The target is an NAD(P)-binding domain-containing protein from Streptomyces, possibly a single domain of it.

Target sequence: MERIGIIGVGEIGRAVVEGLSDGVEEPPEIHLSPRGARTAAELAGRYPNVRARAGNQDVVDGSDVVIVAVRPQDRAEALDALLVGLGRPGRPS

Starting nanobody, numbered sequentially along its chain: QVQLVESGGGLVQPGGSLRLSCAASGFISSTETMGWFRQDPGKEREFVAALSGGSGSTAYADSVKGRFTISRDNAKNTLYLQMNNPKPEDTAVYYCARMKRGYVGDYYILIIYWGQGTQVTVSS

Modelled complex:
Amino acid sequence: MERIGIIGVGEIGRAVVEGLSDGVEEPPEIHLSPRGARTAAELAGRYPNVRARAGNQDVVDGSDVVIVAVRPQDRAEALDALLVGLGRPGRPS
Amino acid sequence: QVQLVESGGGLVQPGGSLRLSCAASGFISSTETMGWFRQDPGKEREFVAALSGGSGSTAYADSVKGRFTISRDNAKNTLYLQMNNPKPEDTAVYYCARMKRGYVGDYYILIIYWGQGTQVTVSS
Repeated sequence: MERIGIIGVGEIGRAVVEGLSDGVEEPPEIHLSPRGARTAAELAGRYPNVRARAGNQDVVDGSDVVIVAVRPQDRAEALDALLVGLGRPGRPS
Repeated sequence: QVQLVESGGGLVQPGGSLRLSCAASGFISSTETMGWFRQDPGKEREFVAALSGGSGSTAYADSVKGRFTISRDNAKNTLYLQMNNPKPEDTAVYYCARMKRGYVGDYYILIIYWGQGTQVTVSS
């Protein structure tokens, strides 16, 4: 059974959690990043398959699939925080 | 649903060579990037190499440039990492990764699929 991590728990992250969990007989295990703590706590309280994690690395380590959903301006920061040393060509500064 | 299975890990002597394989199930589109990452216990997962599905462009961490080569065999749906002149600091669990990019509304979406990992140990 897949373990799914979500980095960036805003409106997209919520929609993904709800779509994977509402009315699903065997929903996947879902790990949420601490960013957007109110939303993460609400979803973890609402769905038994959902856990809010202490950090992004806990989300990565516990997941077979990681979904990052951020606004375009936050893309580089989110990738740096999650996957240090991606070696992106033309690394922005 | 895509699954990634790494193989080819093991014990290797410094200065030797080792070839890792990653068998992917399912279709891999031209908008995807495949890659290798590695991780010591208790540490962050670290980028090693990437290969773009569209352009075939490669990228390498500075620590492995000139020693490791990423490649793929599209007919077998398999990604490779050729590890030449491995050093003790290359000891780690190596993970294959498949990365898909896109947008939903104004949000940038990155979906990263991980394999289960294969251990590489470079003897001291």

All structures and binding outcomes here are computed predictions, not measurements.

What happens when the nanobody's CDR3 loop takes three mutations: tyrosine 107 to arginine, isoleucine 109 to phenylalanine and leucine 110 to valine?

Result: Predicted binding is much weaker. Originally, Tyr107 rests against the target's Ile12, Val70 and Arg71, Ile109 touches its Ala69, and Leu110 pairs backbones with its Val68. The candidate cannot be placed reliably, so no single mutation can be blamed.

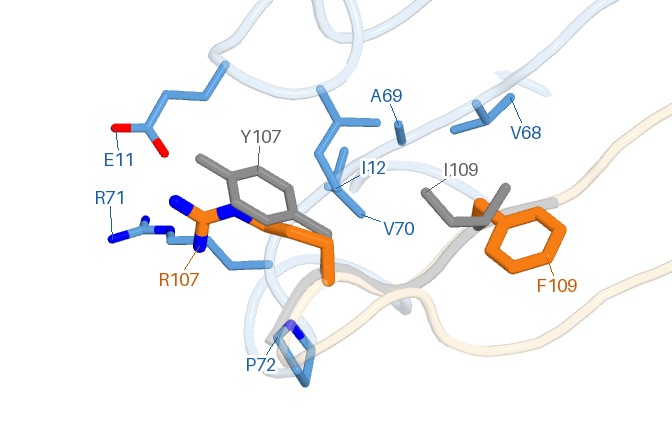
Tyrosine 107 to arginine and isoleucine 109 to phenylalanine near target Ile12, Ala69 and Arg71, with old side chains gray, new ones orange and target residues blue. In every panel, a dashed line is a polar contact in that particular model; only those that persist from model to model count as bonds in the text.

What about tyrosine 107 to serine with leucine 110 to aspartate?

Result: The pair is predicted to be harmful. No dependable pose emerges. Serine probably covers too little of the surface under Tyr107, while aspartate brings charge beside the target's nonpolar Val68.

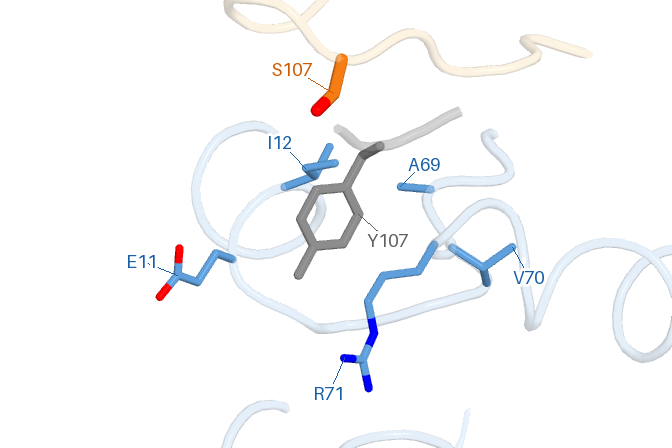
Tyrosine 107 to serine near target Ile12, Val70 and Arg71.

And if tyrosine 107 to serine comes with isoleucine 112 to leucine?

Result: Predicted binding is far weaker, and the placement is uncertain. The binder's Ile112 pairs backbones with target Val66 and nestles against Leu82 and Leu83. Leucine is equally greasy but favors strands less, which may compound the loss of the ring at 107.

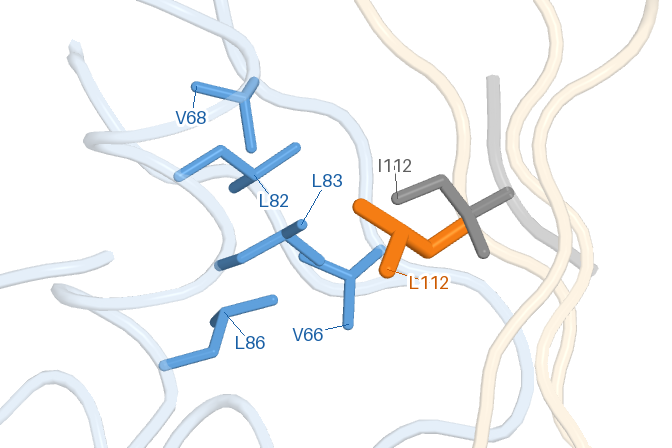
Isoleucine 112 to leucine near target Val66, Leu82 and Leu83.

How does the binder fare with serine 57 to aspartate in CDR2 and tyrosine 108 to phenylalanine in CDR3?

Result: Predicted binding is stronger, making this the best design so far. Position 57 has no lasting contact before or after. Phe108 keeps the backbone hydrogen bond to target Val70 and the packing against Val70 and Arg75, and adds Leu79. Shedding the hydroxyl may suit that oily neighbor, though the mutations are not tested separately.

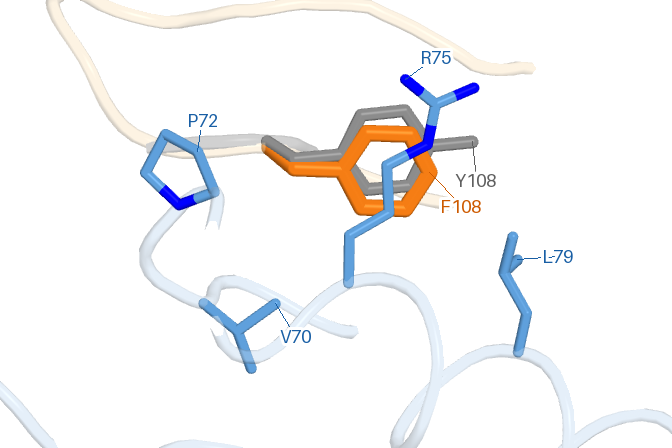
Tyrosine 108 to phenylalanine near target Val70, Arg75 and Leu79.

What follows from tyrosine 103 to phenylalanine, tyrosine 107 to asparagine and leucine 110 to glutamate, all in CDR3?

Result: Together they are predicted to be very harmful, and no trustworthy pose remains. Tyr103 only grazes target Arg75 beforehand, so the likelier costs are the broad packing of Tyr107 and a charge where Leu110 lies against target Val68.

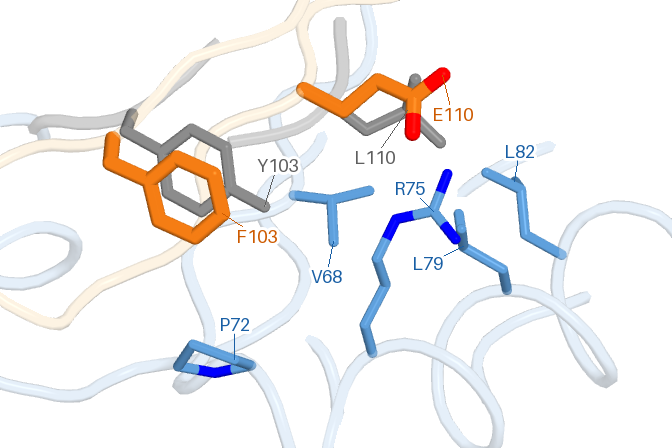
Leucine 110 to glutamate and tyrosine 103 to phenylalanine near target Val68 and Arg75.

What does methionine 99 to glycine do at the base of CDR3?

Result: This mutation is predicted to be helpful and joins the best design so far. Neither residue steadily touches the target. Elsewhere, the binder's Thr33, Arg45 and Val104 gain contacts with target Leu86, Gln57 and Ile12 respectively, while its Phe37 leaves target Leu83. Removing the side chain may let the loop settle differently.

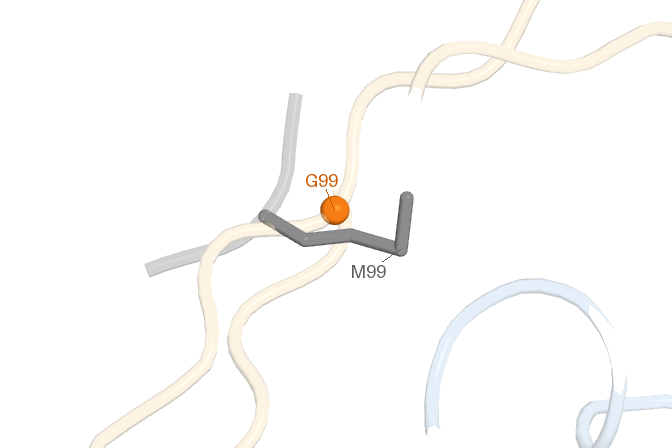
Methionine 99 to glycine, with no target residue close enough to draw.

Suppose CDR2 receives serine 52 to tyrosine, glycine 53 to leucine and glycine 54 to serine: what then?

Result: The set is predicted to be harmless but no improvement, and it is not kept. Unlike serine, Tyr52 reaches the target, hydrogen bonding to the Gly85 backbone and lying against Arg88, Pro89 and Gly90. Positions 53 and 54 still make no stable contact. Losing two flexible glycines, or the contact between binder Ile109 and target Ile12, might offset the gain.

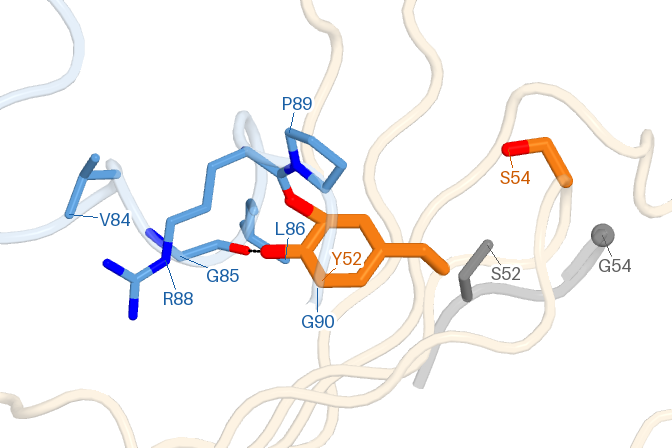
Serine 52 to tyrosine and glycine 54 to serine near target Gly85, Arg88 and Pro89.

Where do serine 55 to threonine in CDR2 and tyrosine 103 to lysine lead?

Result: Predicted binding is weaker. Position 55 stays out of steady contact. Tyr103 hydrogen bonds to target Arg75 in the best design so far, and lysine loses that link, plausibly because it cannot accept the bond and shares arginine's positive charge.

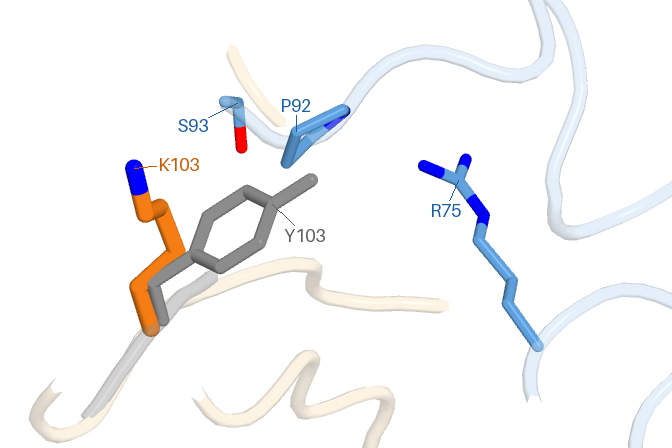
Tyrosine 103 to lysine near target Arg75.

How about threonine 31 to asparagine in CDR1, with serine 52 to tyrosine and serine 55 to tyrosine?

Result: The combination is predicted to be helpful and becomes the best design so far. Position 31 has no settled contact either way. Tyr52 hydrogen bonds to target Arg88 and the Gly85 backbone and leans on Arg88 and Gly90, while Tyr55 meets Ser93. The binder's Arg101 also gains target Pro89. The long rings seem to span a gap that the serines cannot, although no mutation earns the credit alone.

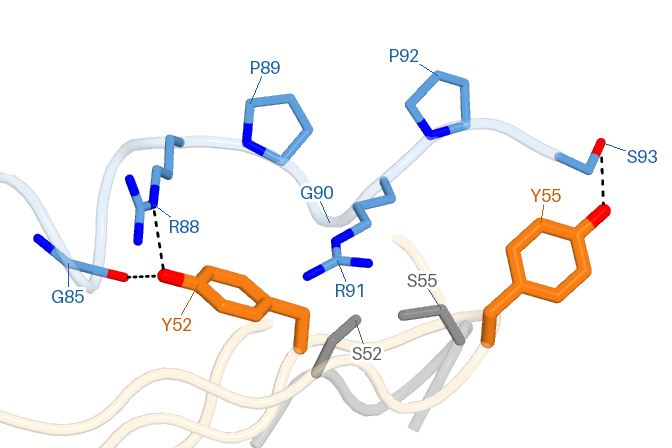
Serine 52 to tyrosine and serine 55 to tyrosine near target Gly85, Arg88 and Ser93.

What comes of tyrosine 52 to lysine and tyrosine 55 to histidine?

Result: The exchange is predicted to be harmful. Lys52 hydrogen bonds to the backbone of target Arg88 and Pro89, but gives up the ring's packing and puts positive charge near Arg88, a likely penalty. His55 no longer holds target Ser93.

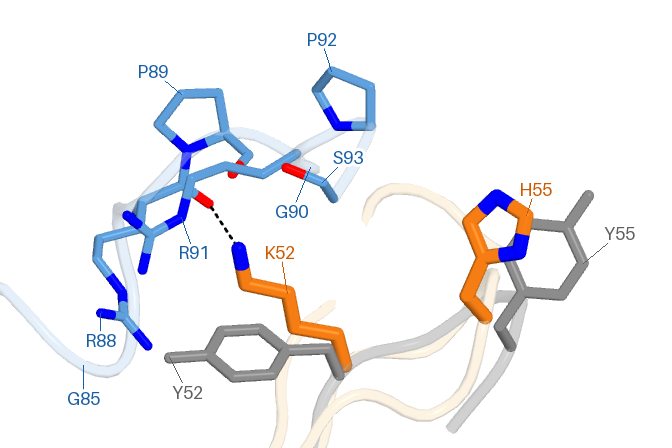
Tyrosine 52 to lysine and tyrosine 55 to histidine near target Arg88, Pro89 and Ser93.

What is the effect of tyrosine 52 to leucine, tyrosine 107 to leucine and phenylalanine 108 to methionine?

Result: Predicted binding is much weaker, with no credible pose. The replacements are hydrophobic, but lack flat rings. Neither leucine can supply the side-chain hydrogen bonds that Tyr52 makes to target Gly85 and Arg88, or that Tyr107 now makes to the target's Glu11 backbone. Greasiness alone appears insufficient.

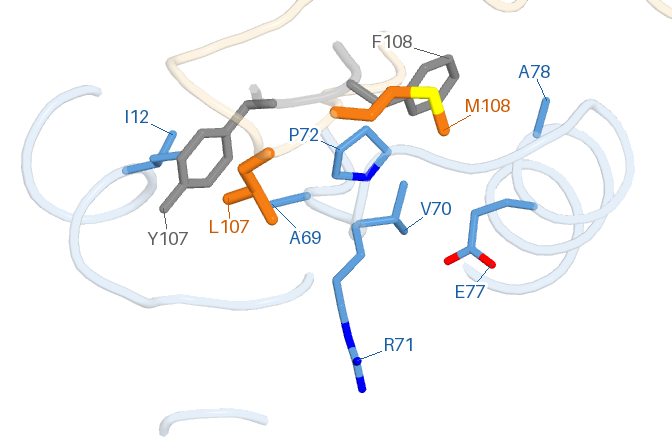
Phenylalanine 108 to methionine and tyrosine 107 to leucine near target Ile12, Val70 and Arg71.

What if tyrosine 55 to phenylalanine accompanies isoleucine 111 to proline and tyrosine 113 to arginine in CDR3?

Result: These mutations are predicted to be very harmful, leaving the pose unresolved. Ile111 only brushes the target, but sits between two residues that pair with its strand, where proline could distort the backbone. Arg113 also replaces a ring resting on target Val65 with a charge.

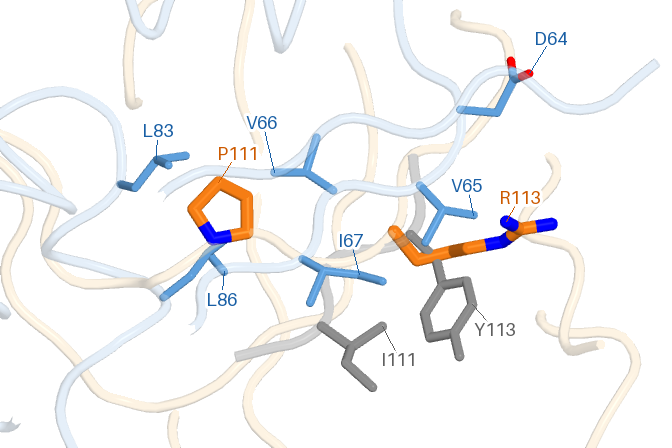
Tyrosine 113 to arginine and isoleucine 111 to proline, overlaid on the earlier design's pose near target Val65, Val66 and Ile67.

How do glycine 35 to arginine in CDR1, tyrosine 107 to phenylalanine and isoleucine 112 to alanine play out?

Result: Predicted binding is far weaker. Phe107 keeps its packing but loses the hydrogen bond to target Glu11. Ala112 retains its backbone bond but no longer packs against target Val66, Leu83 and Leu86. Arg35, much bulkier than glycine, just skims target Leu83. The binder shifts, and its Gln39 loses a hydrogen bond to target Asp61. Any of the mutations could contribute.

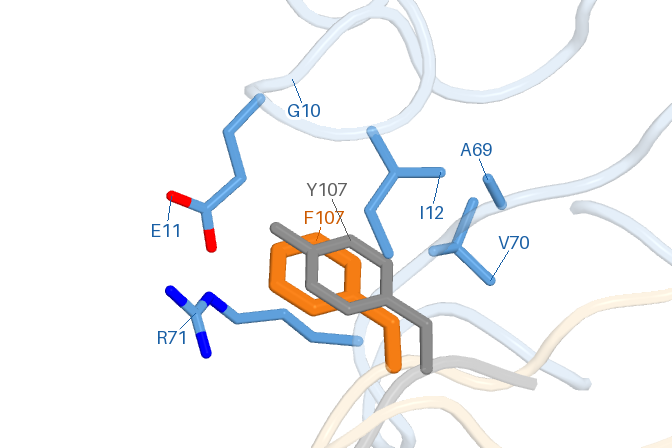
Tyrosine 107 to phenylalanine near target Glu11, Ile12 and Arg71.

What does phenylalanine 108 to aspartate do by itself?

Result: It is predicted to be very harmful. Asp108 keeps the backbone bond to target Val70 and forms a salt bridge with Arg75, but the ring's packing against Arg75, Leu79 and Gly87 disappears. Covering this patch seems to matter more than matching its charge.

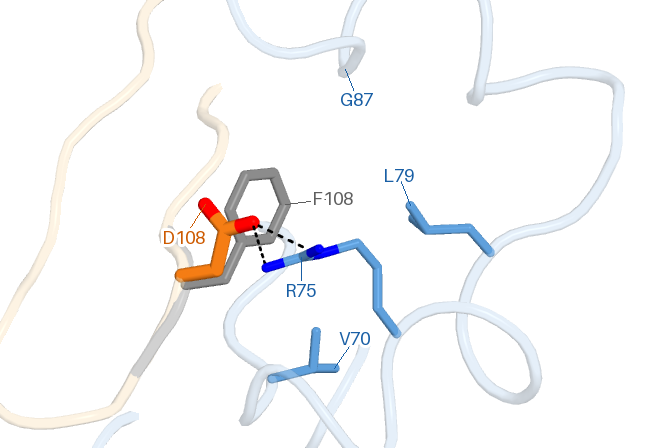
Phenylalanine 108 to aspartate near target Arg75, Leu79 and Gly87.

And phenylalanine 108 to arginine, together with aspartate 106 to asparagine?

Result: Predicted binding is much weaker. Arg108 retains only the backbone bond, again suggesting that this site prefers a ring. Neutral Asn106 still touches target Arg71 but cannot form aspartate's salt bridge with it.

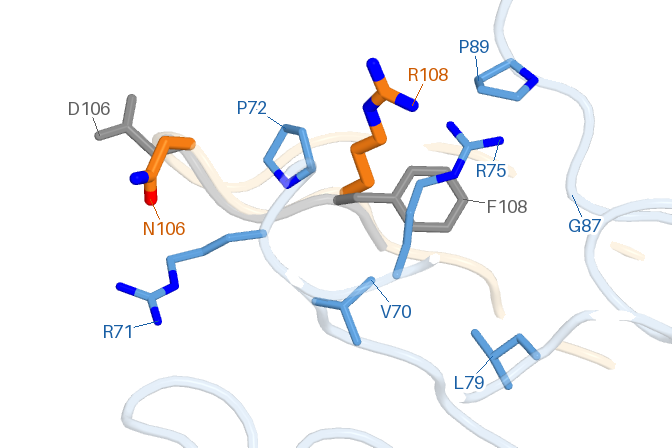
Phenylalanine 108 to arginine and aspartate 106 to asparagine near target Arg71, Arg75 and Leu79.

What happens with aspartate 57 to tryptophan, phenylalanine 108 to methionine and isoleucine 109 to proline?

Result: The trio is predicted to be very harmful, and no reliable pose is found. The binder's Asp57 by now hydrogen bonds to the target's Arg91 backbone, a contact that bulky tryptophan may upset. Methionine removes the ring at 108, and proline may kink the strand beside target Ala69.

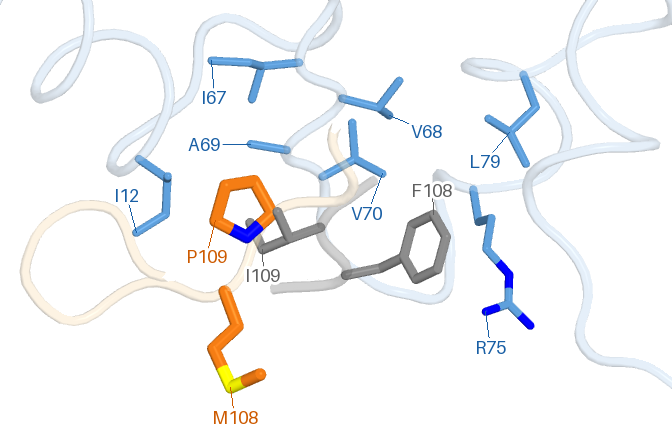
Phenylalanine 108 to methionine and isoleucine 109 to proline, overlaid on the earlier design's pose near target Ala69, Val70 and Arg75.

The best design overall carries threonine 31 to asparagine, serine 52 to tyrosine, serine 55 to tyrosine, serine 57 to aspartate, methionine 99 to glycine and tyrosine 108 to phenylalanine. Its predicted binding is much stronger than the starting nanobody's, and its interface is modelled with confidence.

Final sequence: QVQLVESGGGLVQPGGSLRLSCAASGFISSNETMGWFRQDPGKEREFVAALYGGYGDTAYADSVKGRFTISRDNAKNTLYLQMNNPKPEDTAVYYCARGKRGYVGDYFILIIYWGQGTQVTVSS

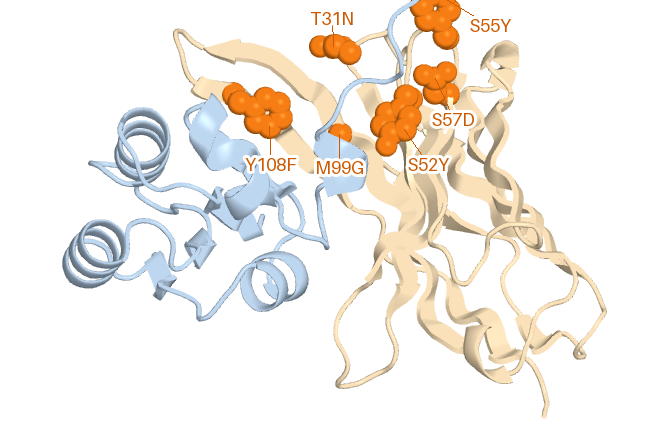
The final complex, with the target pale blue, the binder pale orange and side chains that differ from the start as orange spheres.

So what does this target want? The predictions favor a strand that pairs binder positions 108, 110, 112 and 114 with target Val70, Val68, Val66 and Asp64. They favor phenylalanine at 108, tyrosine at 107, and sizable hydrophobic side chains at 110 and 112 facing the target's valines and leucines. Around this core, binder Tyr103 and Asp106 engage target Arg75 and Arg71, tyrosines at 52 and 55 reach the target's tail, and glycine is preferred to methionine at 99.

The predictions argue against charge at 108 and, less certainly because those mutations come in groups, against charge at 110, prolines within the strand, smaller residues at 107 or 112, and lysines facing the target's arginines.